Researcher: The target is a bacterial ATP synthase gamma chain: MANLQDIRRRIRSVKSIQQITNAMDMVATSRLRRAKEAANSNRPYAEKTAAVIRSVAAAASGISHPLLEQHAGGKRLILVMAADKGLAGAYSSNALKTAMTLVEDKANTQIVAVGRKSRDFFKNRGFDIVHERVGISERPKATHAQKLARTLIDAFEAGGVQEVYMVYTRFVSAITCVPEIVKLLPFEAEEGGAAHAQAQYIYEPNAEEVLGALLPQYLFTTIYAALLQSAASELSSRMNAMSNATDNAGELIGKLDLYYNKVRQAGITNEINEIVGGAEALK

The starting design is a 94-residue minibinder: MSEEQKLFFKYYKLLKEEITDELKNTNPSPKEKYKLMYIFVVASGIANSIVPQAAEEIKEFLKEVASLVDLEEFPEVKEMYDEVMKDLEEELKQ

The two are predicted to dock like this:
Amino acid sequence: MANLQDIRRRIRSVKSIQQITNAMDMVATSRLRRAKEAANSNRPYAEKTAAVIRSVAAAASGISHPLLEQHAGGKRLILVMAADKGLAGAYSSNALKTAMTLVEDKANTQIVAVGRKSRDFFKNRGFDIVHERVGISERPKATHAQKLARTLIDAFEAGGVQEVYMVYTRFVSAITCVPEIVKLLPFEAEEGGAAHAQAQYIYEPNAEEVLGALLPQYLFTTIYAALLQSAASELSSRMNAMSNATDNAGELIGKLDLYYNKVRQAGITNEINEIVGGAEALK
Amino acid sequence: MSEEQKLFFKYYKLLKEEITDELKNTNPSPKEKYKLMYIFVVASGIANSIVPQAAEEIKEFLKEVASLVDLEEFPEVKEMYDEVMKDLEEELKQ
Repeated sequence: MANLQDIRRRIRSVKSIQQITNAMDMVATSRLRRAKEAANSNRPYAEKTAAVIRSVAAAASGISHPLLEQHAGGKRLILVMAADKGLAGAYSSNALKTAMTLVEDKANTQIVAVGRKSRDFFKNRGFDIVHERVGISERPKATHAQKLARTLIDAFEAGGVQEVYMVYTRFVSAITCVPEIVKLLPFEAEEGGAAHAQAQYIYEPNAEEVLGALLPQYLFTTIYAALLQSAASELSSRMNAMSNATDNAGELIGKLDLYYNKVRQAGITNEINEIVGGAEALK
Repeated sequence: MSEEQKLFFKYYKLLKEEITDELKNTNPSPKEKYKLMYIFVVASGIANSIVPQAAEEIKEFLKEVASLVDLEEFPEVKEMYDEVMKDLEEELKQ
């Protein structure tokens, strides 16, 4: 019967489809690995910079810098990182939901949107988007982080912004990506001359000028680390969609196998009935 | 294109050919059409991520394969298709 031959041909065809999707998944996994490496490589640098700033701030009383200034009023500026493209599961919606927890008053909130999903979400809800950067979510560069840092610094120093927050997604593992909130400005030094009081730093020409160089560097490295973490999280989430597609091919193969065996058994039963019926006709 | 991108796009084109053949030549059931289209729509979105410089060709292939089924029968796949097509159109504006 052409039915069995057709079913067997289809099983071979869908197995080929599964093999091709597996190969595509393997190639895409290599890109995820590199994104993870980039994210991990930049993390220690940002942490080290922050530690030096906290040590300088703790060792010197009476330090004055615009990025340390507590503003009595002003808007809350939120830098929100999400994807440019879809098929990343809940990645973008989770980041946006986390950002919304920082919104106490929409009229008092300003947005710096990174990623088309971030821009569109806040634009459609009538938020004041003071800056946007799209097309970079999967492949952020240091120059992107530099411009974002400058934008945040300029907004804060102009005096209309009371606090600056960043929302990004920390890559923990292939199955765990965690949206996080980081307060960026004003920079808050650790209190009480903590465990770093023994560190000897020579501040040339003085602590204020050292902090003036380090605070913008801290913002840049922190934002860049967050962009790289978010890119890894986005790619990881998108690869789950590819895995689901491969599973669909496997399910189709399984159902075709069952169908093949059912049709084959029906054919065997018919052959037995023909033999039994033929034997009785001879009687 | 990098060697990685070339390899990925080679497999994407083979996938397009295999799914096209299955949809055209085997009279698949609605459930089978759903799974085949799910696979190709996802693969097209991933291709736009991995090989964005091929966005025009990806869009053309996705349209071609989608024409072999009635996507209105498969709301989940239609939603993904519309999202991937929007992403591809945004890429081509760059």

Where do they meet?

Modeller: Binder helix 1 lies along the target's hydrophobic Ile17, Ile20, Met24 and Val27. Helix 2 covers target Met242 and Ala245 and reaches the loop at Glu138. Helix 4 meets the target's Lys85 to Leu87 loop, Arg116 and Lys117. Every structure, gain, loss and tie here is a computational estimate, not a measurement.

Researcher: Take E18K/L36G. Binder Glu18 rests on target Ile17, and Leu36 on target Leu252.

Modeller: This candidate comes out ahead in the prediction and becomes the baseline. Lys18 meets target Ile20, while Gly36 has no lasting contact. Binder Glu22 loses its salt bridge to target Arg10, but binder Lys31 no longer sits near target Lys255. Reduced repulsion may help, though neither change can be credited alone.

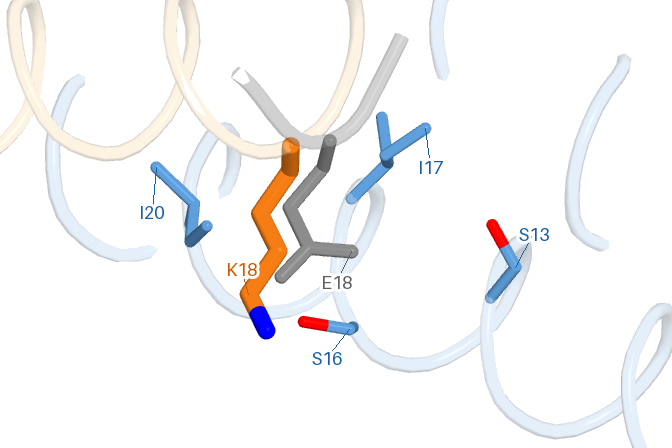
E18K near target Ile17 and Ile20, with the old side chain gray, the new one orange and target residues blue. Throughout, dashed lines are the polar contacts of just the one model drawn; the text follows the consensus of the predictions, so the two can differ.

Researcher: What about K18R/E90P? Lys18 touches target Ile20, and Glu90 pairs with target Arg116.

Modeller: The prediction is level, so the baseline stays. Arg18 hydrogen-bonds to target Ser16, perhaps offsetting the salt bridges lost at binder positions 90 and 91.

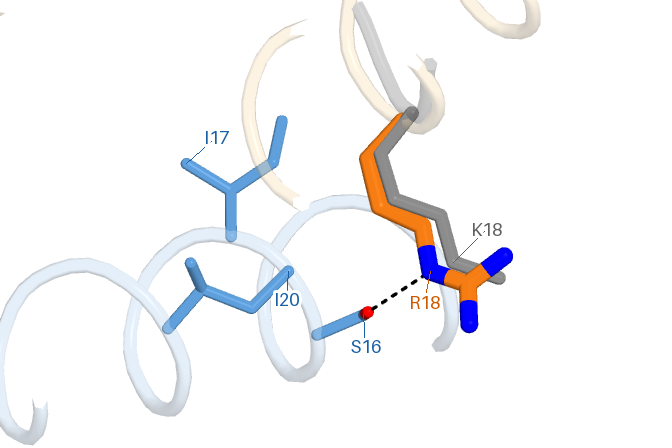
K18R beside target Ser16, Ile17 and Ile20.

Researcher: And F8M/L15E? Phe8 covers target Met24, Val27 and Ala28; Leu15 covers target Ile20, Thr21 and Met24.

Modeller: The modelled interaction gets much weaker. Met8 keeps only Met24, while Glu15 touches Ile20 and hydrogen-bonds to target Ser16. Binder Tyr11 and Tyr12 both lose Met24. Removing a ring and adding a charge probably disrupts this hydrophobic face.

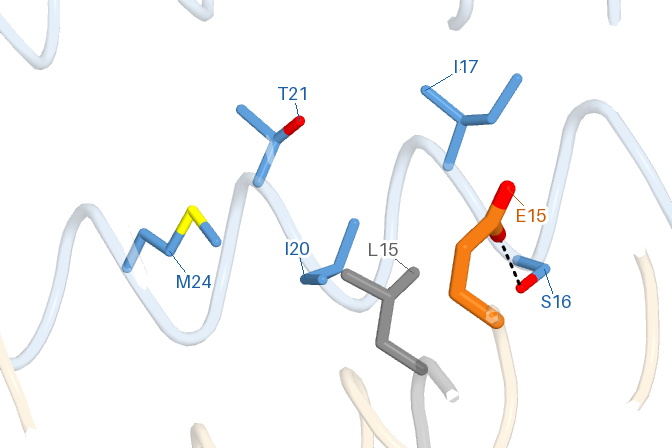
L15E among target Ser16, Ile20, Thr21 and Met24.

Researcher: In I46E/E91Q, Ile46 starts against target Arg238, Met239 and Met242, and Glu91 pairs with target Lys85.

Modeller: It is a predicted tie and is not kept. Glu46 only grazes the target, and Gln91 hydrogen-bonds to Lys85. Binder Ala43 now meets Met242, which may compensate for lost packing.

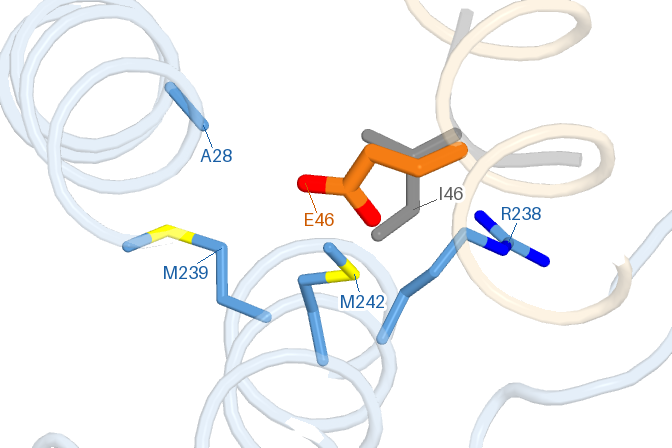
I46E with target Ala28, Arg238, Met239 and Met242.

Researcher: How does I39E/I46M fare? Ile39 rests on target Ala245, and Ile46 has those same neighbours.

Modeller: The modelled interaction gets stronger, making this the baseline. Glu39 merely brushes target Ile17 and Ala245, Met46 keeps isoleucine's partners, and binder Asn48 gains a backbone hydrogen bond with target Lys85. Flexible methionine may fit better between the target's methionines, but the changes are not separated.

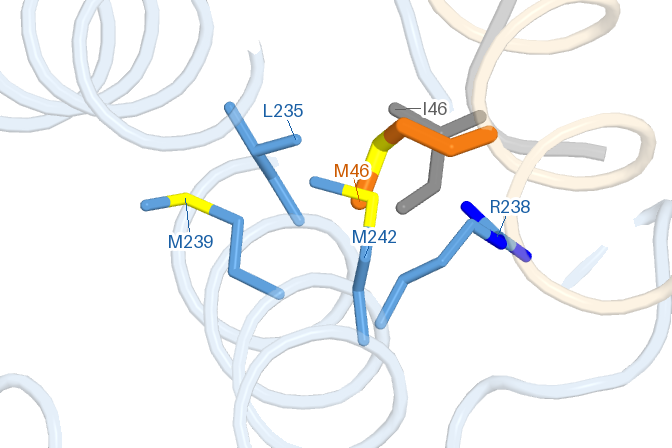
I46M against target Leu235, Arg238, Met239 and Met242.

Researcher: Consider Y12I/D87M. Tyr12 touches target Met24; binder Asp87 touches target Lys85 and hydrogen-bonds to the target's Gly86 backbone.

Modeller: It falls far behind in the prediction, and the binder shifts. Ile12 still meets Met24 and Met87 meets Lys85, but the Gly86 bond disappears, as does binder Asn48's hold on Lys85. Methionine cannot replace a carboxylate's hydrogen bonding, a plausible cause alongside the lost ring.

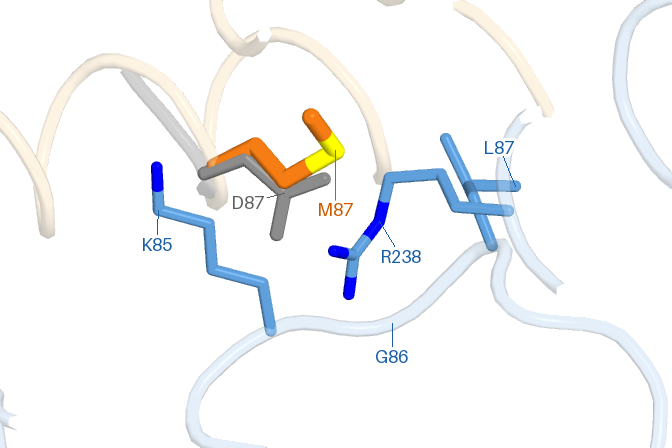
D87M near target Lys85, Gly86 and Leu87, with the old binder laid onto the new pose.

Researcher: What of S49N/D87E? Ser49 hydrogen-bonds to target Glu138 and has a backbone bond with target Arg139. Asp87 holds the loop as before.

Modeller: The modelled interaction is much weaker. Asn49 keeps Glu138 but loses the Arg139 bond, and binder Met46 loses target Arg238 and Met239. Glu87 retains the loop contacts and adds a salt bridge to target Lys117, so crowding at 49 seems the likelier cause.

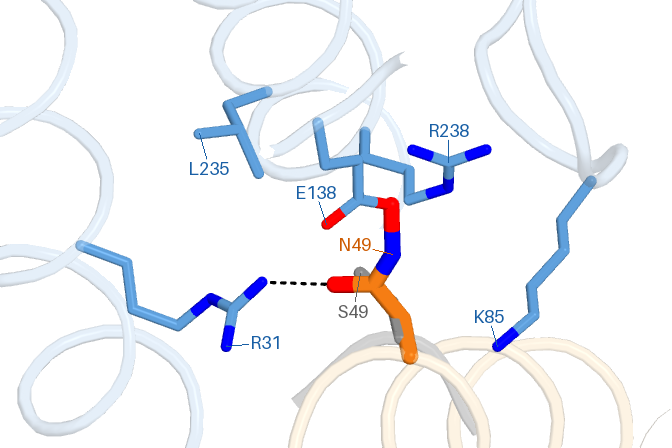
S49N near target Lys85, Glu138 and Arg238.

Researcher: And E22D/S49R? Glu22 skims target Ser13 and Ile17, while Ser49 has those loop bonds.

Modeller: This comes out behind in the prediction. Asp22 hydrogen-bonds to Ser13. Arg49 forms a salt bridge with target Glu138 but loses the Arg139 bond and approaches target Arg238. Bulk and repulsion may outweigh the new pairing.

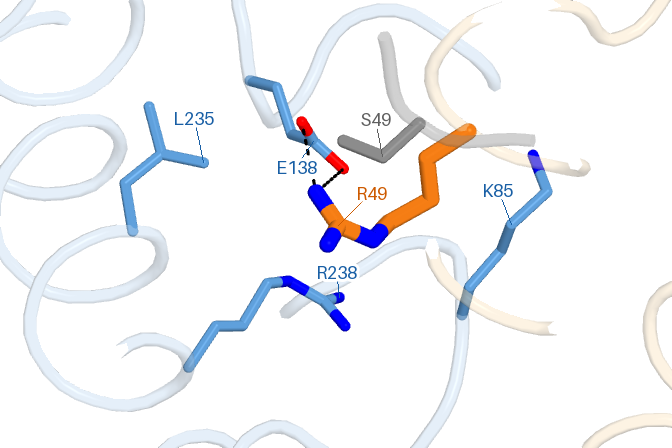
S49R with target Lys85, Glu138 and Arg238.

Researcher: L14S/S49L replaces that serine too, plus Leu14, which lightly touches target Ile20.

Modeller: The prediction puts it far behind. Ser14 meets Ile20, and Leu49 lies against target Glu138 without hydrogen bonding. Backbone bonds from binder residues 48 to 50 vanish, suggesting that this spot suits a small polar residue.

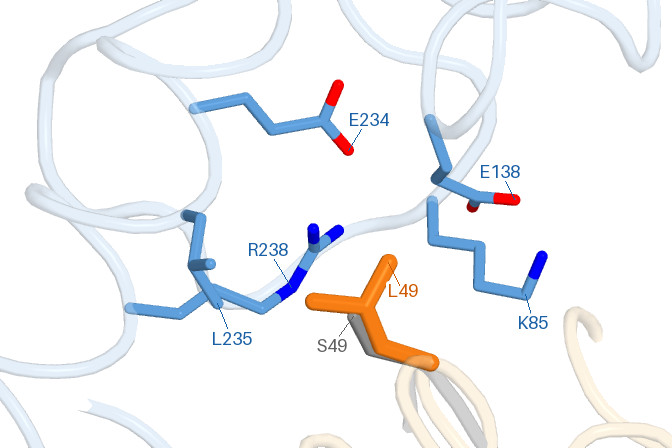
S49L beside target Glu138, Leu235 and Arg238.

Researcher: What happens with L15V/M80R? Leu15 contacts target Thr21 and Met24, and Met80 contacts target Leu87.

Modeller: The modelled interaction is about unchanged, and the baseline stands. Val15 sits against target Ile20 and Met24, and Arg80 still reaches Leu87. Valine and arginine's hydrocarbon stem probably preserve enough nonpolar contact.

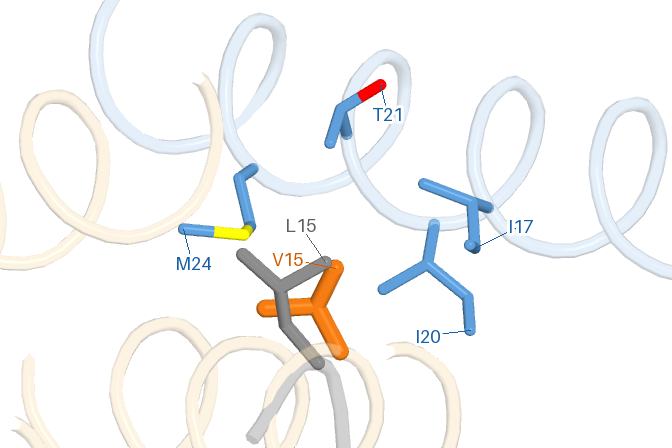
L15V among target Ile20, Thr21 and Met24.

Researcher: Then Y11K/L15P? Tyr11 spans target Ile20, Ala23 and Met24, next to Leu15 on target Thr21 and Met24.

Modeller: It comes out far behind in the prediction. Lys11 keeps only Ala23, and Pro15 touches only Ile20. Both leave Met24, and proline probably distorts the helix too.

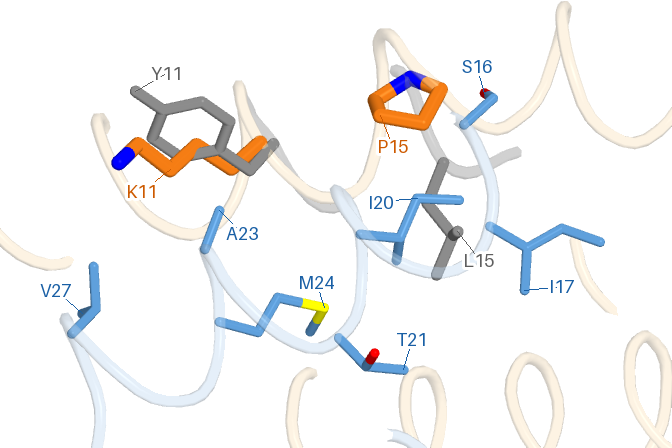
Y11K/L15P facing target Ile20, Ala23 and Met24.

Researcher: Take E4R/M46Q. Glu4 touches target Val27 and Arg31 and pairs with Arg34; Met46 sits against target Arg238, Met239 and Met242.

Modeller: The modelled interaction gets weaker. Arg4 keeps the packing but puts positive charge beside Arg31 and Arg34, and Gln46 retains only Met242. Repulsion is a likely contributor, especially as an earlier candidate tolerates polar glutamate at 46.

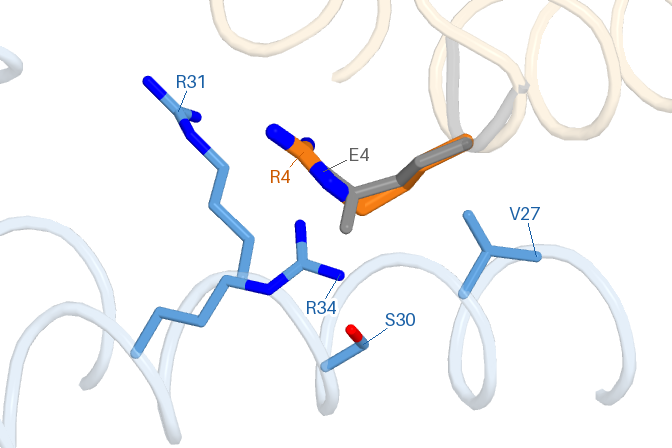
E4R near target Val27, Arg31 and Arg34.

Researcher: How about L7N/E90D? Leu7 leans on target Val27, and Glu90 pairs with target Arg116.

Modeller: It draws level in the prediction and is not adopted. Asn7 hardly reaches Val27, suggesting that contact is dispensable, while Asp90 preserves the charge and salt bridge.

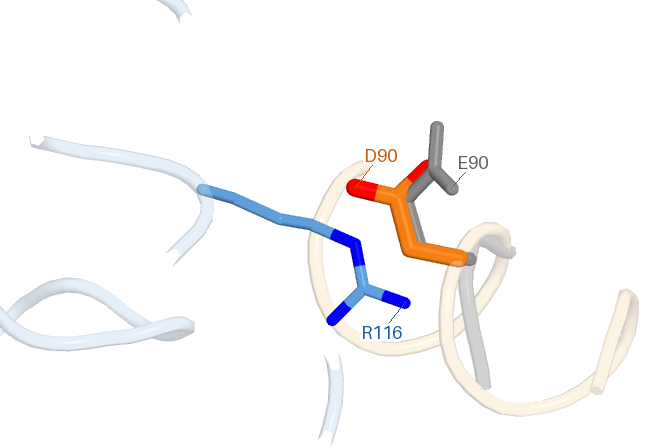
E90D beside target Arg116.

Researcher: In V42Y/E91W, Val42 starts on target Met242, and Glu91 pairs with target Lys85.

Modeller: The modelled interaction holds steady, so the baseline remains. Tyr42 spreads across target Leu87, Ala241, Met242 and Ala245, while Trp91 loses the salt bridge and grazes target Gly135. Gain and loss may cancel, or both may matter little.

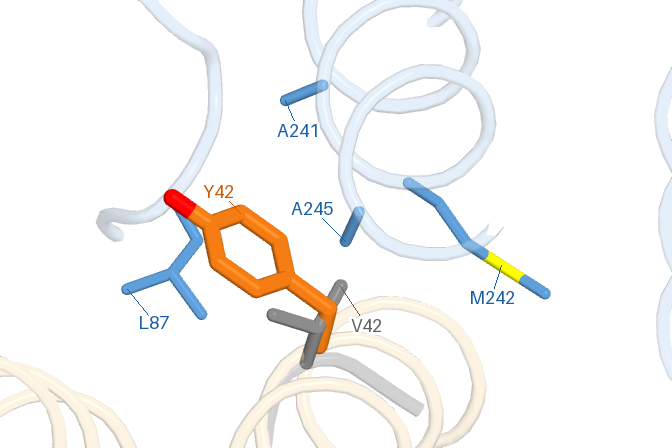
V42Y with target Leu87, Ala241, Met242 and Ala245.

Researcher: And E83W/E90G? Glu83 touches target Gly86 and Leu87 and pairs with Lys117; Glu90 pairs with target Arg116.

Modeller: The modelled interaction weakens greatly. Trp83 keeps only Leu87, Gly90 scarcely meets Arg116, and both salt bridges go, along with backbone bonds to target Arg139. Since proline at 90 is tolerated earlier, position 83 is the likelier cause.

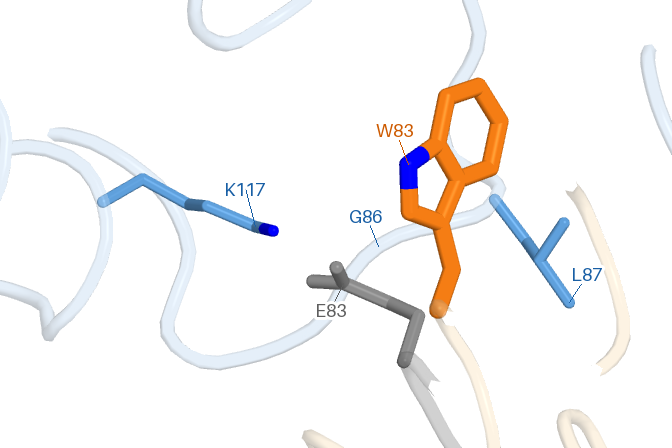
E83W near target Gly86, Leu87 and Lys117.

Researcher: What about E4P/A43P? Glu4 meets target Val27, Arg31 and Arg34, while Ala43 brushes target Met24 and Met242.

Modeller: It lands far behind in the prediction. The binder cannot be placed reliably, so no contacts explain this. Proline removes a backbone hydrogen-bond donor, and at 43 it may break helix 2.

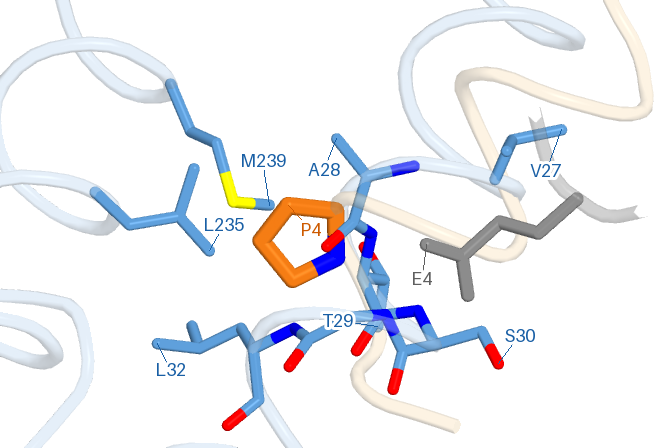
E4P near target Val27 and Arg31, with the variant laid onto the earlier design's pose.

Researcher: Consider E22L/S29N. Glu22 skims target Ser13 and Ile17, and Ser29, in a binder loop, has no stable partner.

Modeller: The prediction is about even, and neither change is kept. Leu22 settles against Ser13 and Ile17, while Asn29 stays free. The added packing brings no evident benefit, and the contacts do not show why.

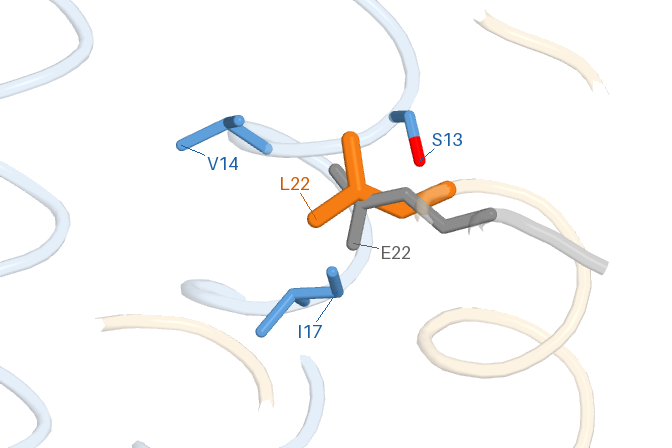
E22L beside target Ser13, Val14 and Ile17.

Researcher: Which design is best overall?

Modeller: The one carrying E18K/L36G/I39E/I46M, which has a confidently modelled interface and comes out far ahead of the start in the prediction: MSEEQKLFFKYYKLLKEKITDELKNTNPSPKEKYKGMYEFVVASGMANSIVPQAAEEIKEFLKEVASLVDLEEFPEVKEMYDEVMKDLEEELKQ

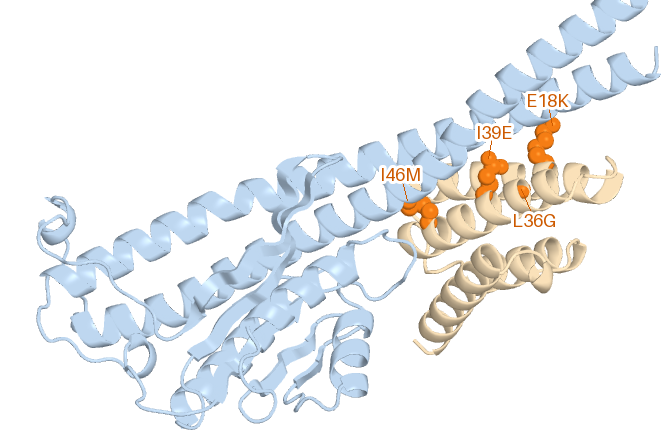
The final complex, with the target pale blue, the binder pale orange and side chains that differ from the start as orange spheres.

Researcher: What does this target want from a binder?

Modeller: The changes come in pairs, so individual roles are inferred. On helix 1, the predictions favor aromatic or hydrophobic residues at 8, 11, 12 and 15 around target Met24, and an acid at 4 facing target Arg34. On helix 2, they favor methionine at 46 against target Met239 and Met242, together with Glu39, and a small hydrogen-bonding serine at 49 beside target Glu138. On helix 4, they favor acids at 83 and 87 for target Lys117 and the Gly86 backbone. Binder positions 7, 22, 42, 80, 90 and 91 appear more forgiving.

They disfavor charge at 11 or 15, positive charge at 4, larger residues at 49, hydrophobic replacements at 83 or 87, and proline within helices 1 and 2.